A binder for general odorant-binding protein 19d-like, from Musca domestica, had to suit a site of mixed chemistry. Helices and loops there placed leucines, isoleucines and aromatic rings among charged side chains, so covering the greasy surface risked stripping water from a charge without giving it a partner. All structures and outcomes described here were computed, and none was measured.

Target sequence: MKVFWILIFLAAADCDEIVKPNTRCSGEFLQNAIKRCAQAYGATEDDLKDVIYFKPAANHKMKCFRACVFTECKAFTNDGSLVANIPQTTAFLTSRRNASHYQIVEEIGEDCLNKLSSYDDTCELAEQYMQCIGNNTPDDVNLEGSY

Starting 64-residue minibinder: MFDPEQQRRLEAAERRLAELERRRANAEGMSERELAELEYDIEGTKQHIMMLRLAKEFAEERAQ

Predicted structure:
Amino acid sequence: MKVFWILIFLAAADCDEIVKPNTRCSGEFLQNAIKRCAQAYGATEDDLKDVIYFKPAANHKMKCFRACVFTECKAFTNDGSLVANIPQTTAFLTSRRNASHYQIVEEIGEDCLNKLSSYDDTCELAEQYMQCIGNNTPDDVNLEGSY
Amino acid sequence: MFDPEQQRRLEAAERRLAELERRRANAEGMSERELAELEYDIEGTKQHIMMLRLAKEFAEERAQ
Repeated sequence: MKVFWILIFLAAADCDEIVKPNTRCSGEFLQNAIKRCAQAYGATEDDLKDVIYFKPAANHKMKCFRACVFTECKAFTNDGSLVANIPQTTAFLTSRRNASHYQIVEEIGEDCLNKLSSYDDTCELAEQYMQCIGNNTPDDVNLEGSY
Repeated sequence: MFDPEQQRRLEAAERRLAELERRRANAEGMSERELAELEYDIEGTKQHIMMLRLAKEFAEERAQ
């Protein structure tokens, strides 16, 4: 029966639940990292809104604001590449209100990580990763939630 | 001055968190999966509130 196959797929989908990445970058730590980086780079409310809604940084200095937060969150390896688990971190931070959106964003993050060239400038690397996420996430996936 | 639209989003997120926490307080009979999804929604809503409050703090510091 075709209904039986649908029920089997729904039960298997339960195995795609939320993966909590091994990251310190959430909650109070993330808040304080953003505050420290904002002070260092002169970021304003508008610059933080650009981060929240995955909009392009206003200028190179604000790309470096993003890289500062990435550094605080240990999202770069010692040689300046993005860490392998950044797609899981991205999905966890942006899809917490909807577990099915976690898998979508994680997959987009993997694709973005695979597409990115090596950059000498970690400010550009942080920006390009965030723009890739924002540009490739469907409109109906709410990266920050709609209320 | 904090953007009025962002203030509305913050207040809506705070109301949602209160509702989710009421559901958690009345979680008797929920399956393990339902509880895990509820905890995920609570944590995600808290994270979103934190980001909006931080943006509000930046706006208020700039106004000084």

In the starting model, the binder's second helix laid M50, M51, L54 and F58 along a stretch of target that included L30, I34, L48 and I52. The first helix reached target Y53 and Y147. Each variant was made from the running best, initially this design, and compared with it.

A55V, in the second helix, made predicted binding stronger. The alanine had only grazed target E45 and L48, whereas valine rested against L48 and K49. Its extra methyl groups probably filled space beside the leucine and the hydrocarbon stem of the lysine. Binder R62 also gained a salt bridge to target E45, though a few contacts elsewhere lapsed. This variant became the running best.

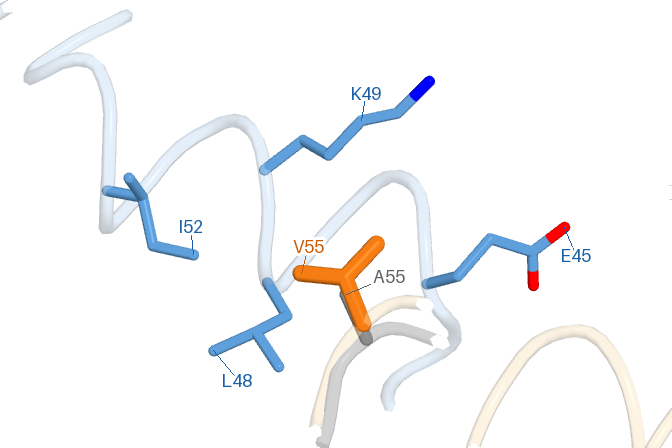
A55V is shown with the old side chain in gray, the new one in orange, and target E45, L48, K49 and I52 in blue. Here and below, any dashes link polar atoms that lie close in one sampled model; only those that persist from model to model count as bonds in the text.

With R62L, near the end of the second helix, predicted binding was much weaker. Arginine had lain against target T44 and E45 and paired with the glutamate's charge. Leucine, shorter and neutral, only brushed T44, suggesting that this position needed reach and a positive tip. R62 stayed.

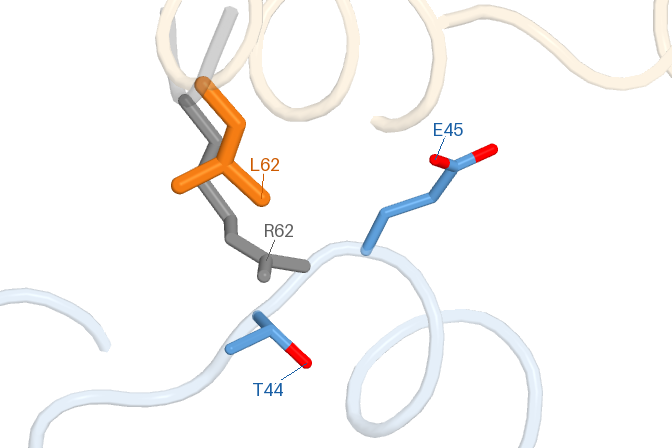
R62L is shown beside target T44 and E45.

R16Q in the first helix and A59G in the second together weakened predicted binding. Glutamine still touched target R97 but lacked the arginine's hydrogen bond to its backbone. Glycine gave up most of the alanine's contact with target E45, and it also tends to loosen helices. Either change could have been responsible, and neither was kept.

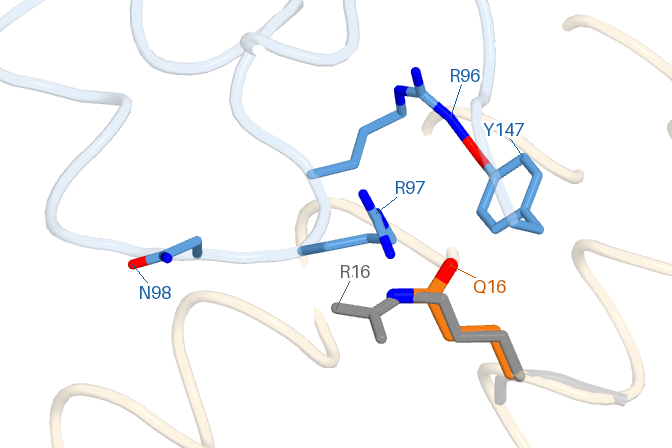
R16Q is shown with target R96, R97, N98 and Y147.

Predicted binding was weaker for D3L, in the N-terminal loop, combined with Y40E, in the second helix. Leucine abandoned the aspartate's salt bridge to target K49 and found no lasting partner, while binder Q6 lost its hold on target K49 and Y53. At position 40, a ring that had nestled among target I18, F92, A99 and Y102 gave way to a salt bridge with R96. The new ion pair apparently could not offset the combined losses, and the variant was dropped.

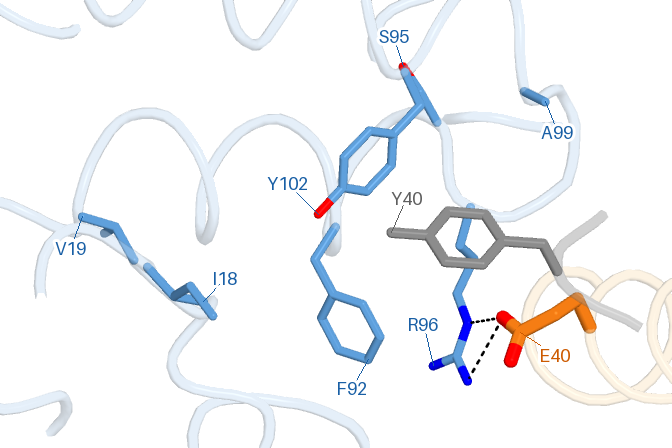
Y40E is shown among target I18, F92, R96, A99 and Y102.

M50H, in the second helix, gave weaker predicted binding. The flexible methionine had stretched over target G27 and Q31, but histidine made only glancing contact with Q31. A stiffer, more polar ring seemed less able to follow this surface, so methionine remained.

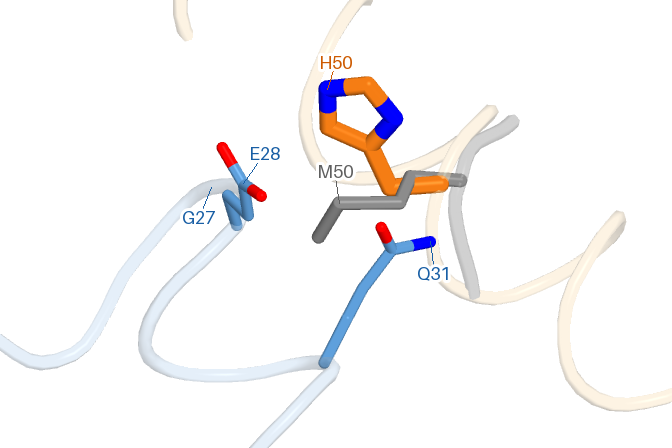
M50H is shown near target G27, E28 and Q31.

V55R left predicted binding far weaker. Valine had fitted against target L48 and K49, but with arginine the complex could not be modelled reliably, leaving no contacts to interpret. A long, positive side chain plausibly had too little room there and sat badly beside the lysine. Valine was retained.

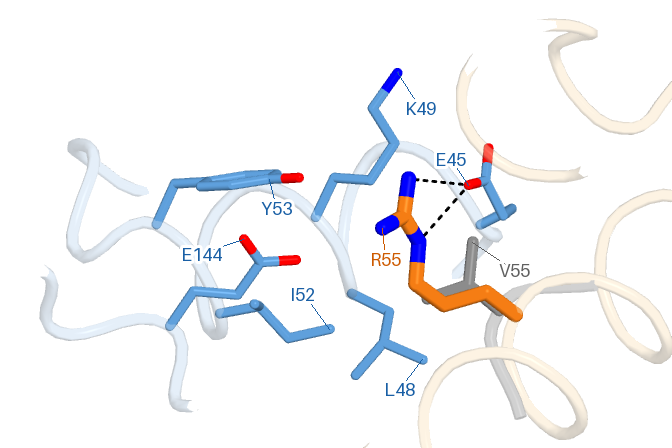
V55R is shown with target E45, L48, K49 and I52.

Enlarging a second-helix leucine through L54F weakened predicted binding. Phenylalanine met the same target residues as leucine had: Q31, I34, K35 and L48. However, binder M50 lost contact with target Q31, and binder V55 with target K49. Despite some gains elsewhere, the ring may have nudged its neighbours out of place, and it was not adopted.

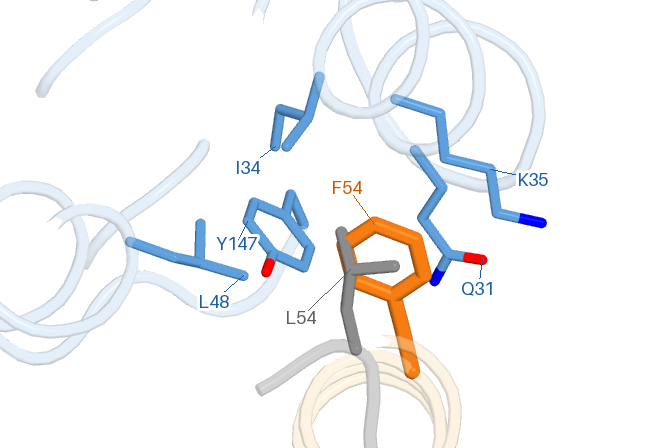
L54F is shown against target Q31, I34, K35 and L48.

For L54A, predicted binding was much weaker. The model offered no dependable placement of the binder, so the explanation could only be inferred: alanine probably left a cavity where leucine had spanned target Q31, I34, K35 and L48. Leucine stayed, having outperformed both a larger and a smaller side chain.

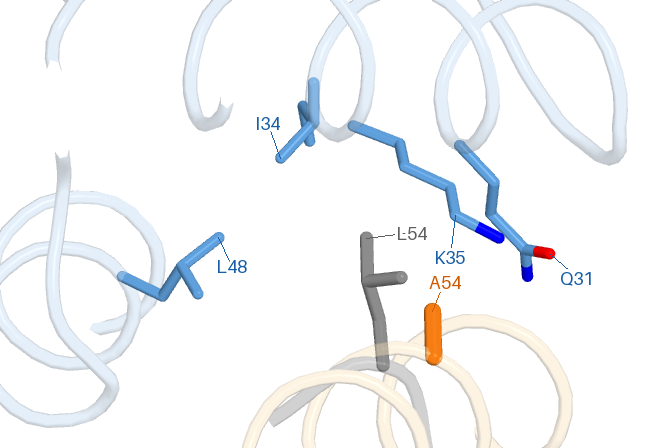
L54A is shown with target Q31, I34, K35 and L48.

The second-helix pair M51Q and F58H made predicted binding far weaker. Glutamine kept the methionine's contact with target I52 but lost I34. Histidine held on to target E45 and L48 but let go of K35, A38 and T44, which phenylalanine had covered. Both mutations put polar groups against largely nonpolar surface, a likely cost that could not be divided between them. Both were discarded.

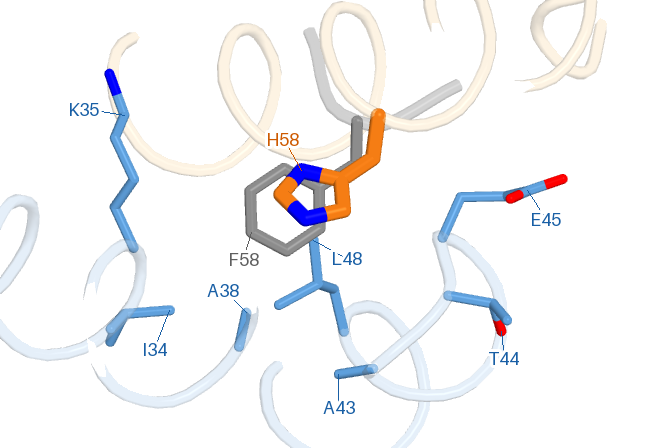
F58H is shown near target K35, A38, T44, E45 and L48.

Reversing a second-helix charge with E57K resulted in weaker predicted binding. Glutamate had formed a salt bridge with target K35, and lysine instead brought a positive charge up to that positive residue. Repulsion was the likely cause, and it may also explain why binder L54 slipped off target Q31 and L48. E57 was kept.

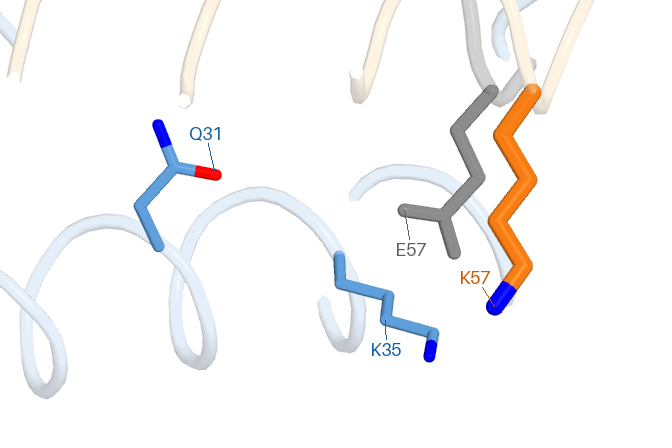
E57K is shown beside target Q31 and K35.

Q6D in the first helix, together with H48F in the second, strengthened predicted binding. Aspartate preserved the glutamine's hydrogen bond to target Y53 and turned a simple contact with K49 into a salt bridge. Phenylalanine stayed against target R96, as histidine had, but exchanged E144 for the aromatic Y147, which binder A12, A13 and R16 now also touched. Charge pairing and ring packing were both plausible contributors, and neither was tested alone. The pair joined V55 in the running best.

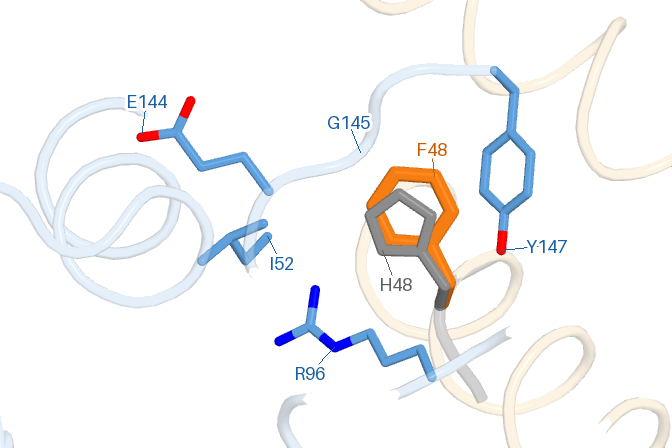
H48F is shown with target I52, R96, E144 and Y147.

D41E, in the second helix, left predicted binding about the same. Aspartate had hydrogen-bonded to the backbone of target N98 and A99, while the longer glutamate leaned on R97 instead. Binder R16 also lost its bond to the R97 backbone. These loop hydrogen bonds appeared dispensable or easily compensated, and the running best did not change.

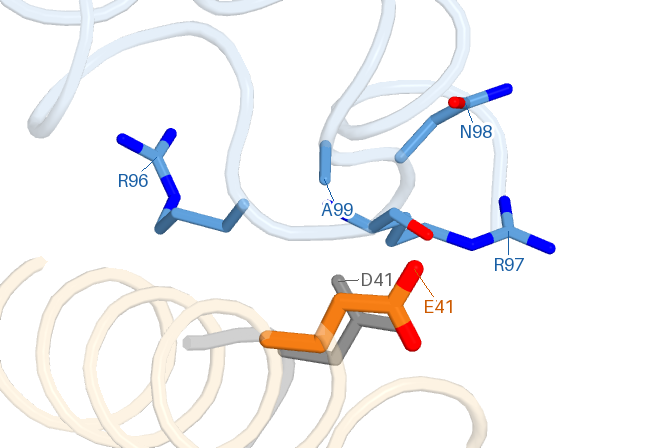
D41E is shown beside target R96, R97, N98 and A99.

Predicted binding was essentially unchanged by R16K in the first helix. Lysine kept the hydrogen bond to the backbone of target R97, though it gave up the arginine's packing against R97 and Y147. Either basic side chain evidently served, and arginine remained.

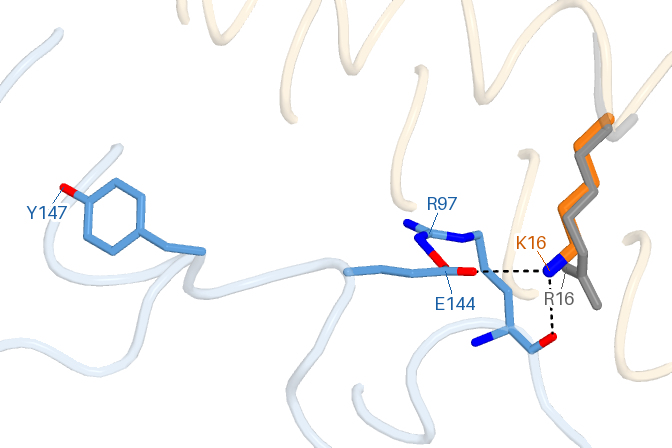
R16K is shown near target R97, E144 and Y147.

R9K, also in the first helix, made no clear difference to predicted binding. Arginine had donated a hydrogen bond to target Y53, which lysine scarcely reached. That bond may have been worth little because water could replace it. The mutation was not carried forward.

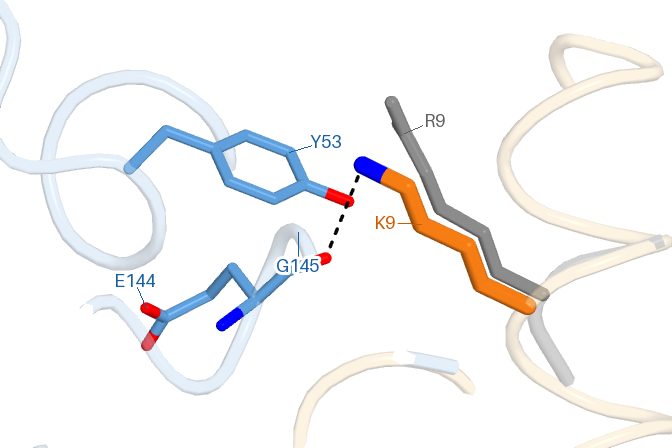
R9K is shown with target Y53, E144 and G145.

R62V produced weaker predicted binding. Arginine had touched target T44 and formed a salt bridge with E45, whereas valine made no persistent contact with the target. As with leucine, removing the charge partner for E45 was the likely cost, although the contacts did not explain why the penalty was smaller this time. R62 again stayed.

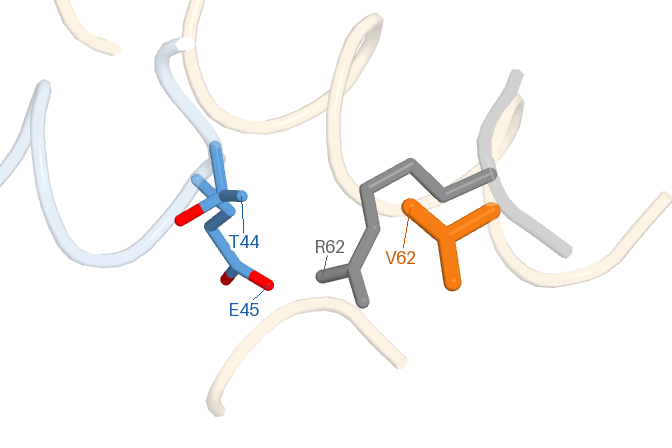
R62V is shown beside target T44 and E45.

With F58W, in the second helix, predicted binding grew stronger. In the running best, phenylalanine had covered target A38, E45 and L48, and tryptophan extended that coverage to I34, K35 and T44. Binder F48 also reached target I52. The broader ring system probably buried enough surface to outweigh the losses, which included the salt bridge between binder E57 and target K35. This variant became the running best.

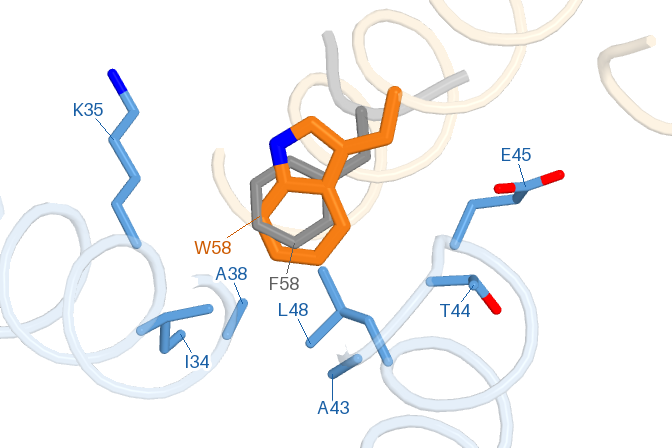
F58W is shown against target I34, K35, A38, T44, E45 and L48.

Combining M50H with L54Q in the second helix weakened predicted binding. Histidine kept the methionine's contact with target Q31 but lost L30. Glutamine kept the leucine's contacts with target K35 and L48 but lost Q31 and I34. Polar side chains again seemed a poor match for this stretch, but since M50H had already been unfavorable alone, the glutamine's share was uncertain. Neither was kept.

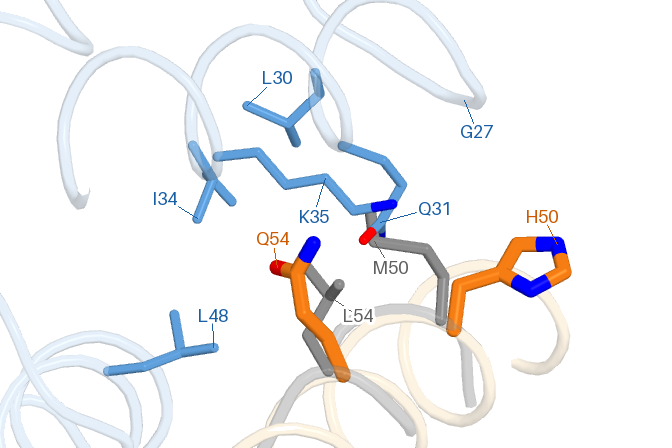
L54Q and M50H are shown with target L30, Q31, I34, K35 and L48.

E37D and Y40F, both in the second helix, together left predicted binding at about the same level. The shorter acid still touched target A99. Tyrosine had lain against target I18 and F92, while phenylalanine kept F92 and shifted toward S95, R96, A99 and Y102. The hydroxyl appeared unnecessary, at least in this pairing, and the running best stood.

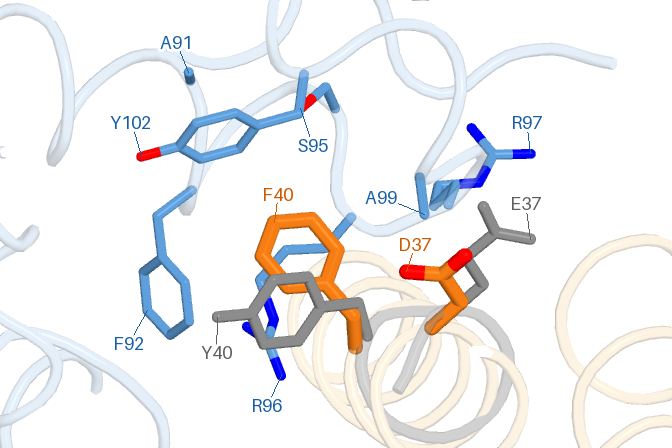
Y40F and E37D are shown near target F92, S95, R96, A99 and Y102.

After W58V, predicted binding was weaker. Valine retained target T44, E45 and L48 but could not reach I34, K35 or A38 as tryptophan had. The salt bridge from binder E57 to target K35 returned without making up the difference, suggesting that broad coverage mattered more here than that ion pair. Tryptophan was retained.

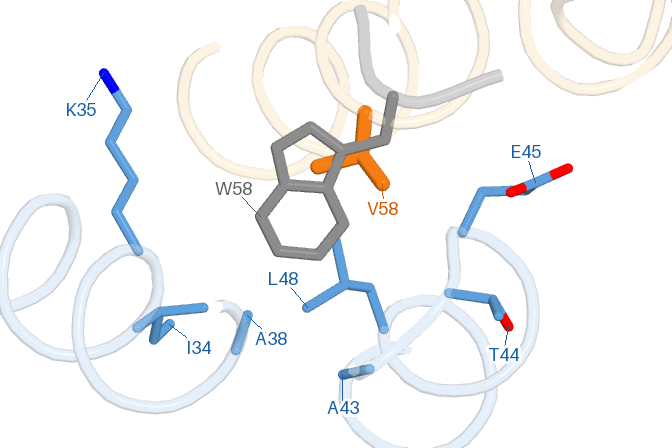
W58V is shown with target I34, K35, A38, T44, E45 and L48.

The best design overall carried Q6D, H48F, A55V and F58W. Its predicted binding was much stronger than that of the start, and its interface was modelled with confidence.

Final sequence: MFDPEDQRRLEAAERRLAELERRRANAEGMSERELAELEYDIEGTKQFIMMLRLVKEWAEERAQ

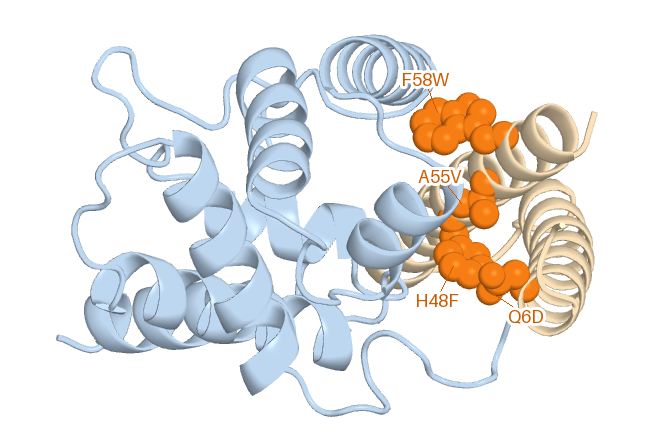
The whole final complex is shown with the target in pale blue, the binder in pale orange, and the side chains that differ from the start as orange spheres.

For this target, the predictions favored a nonpolar face on the binder's second helix, sized position by position to cover target L30, I34, A38, L48 and I52. That meant a flexible methionine at binder position 50, leucine at 54, a compact valine at 55 and a broad tryptophan at 58. Methionine at 51 and aromatic rings at 40 and 48 were also part of the favored face, on the weaker evidence of paired mutations.

Around that face, the predictions favored complementary charges, most clearly binder R62 opposite target E45 and, less certainly, binder D3 and D6 near target K49. Conservative swaps at binder positions 9, 16 and 41 mattered little. The changes to avoid were polar or charged groups within the nonpolar face, smaller side chains at 54 or 58, a bulky ring at 54, a hydrophobic replacement for R62, and a positive charge at 57 facing target K35.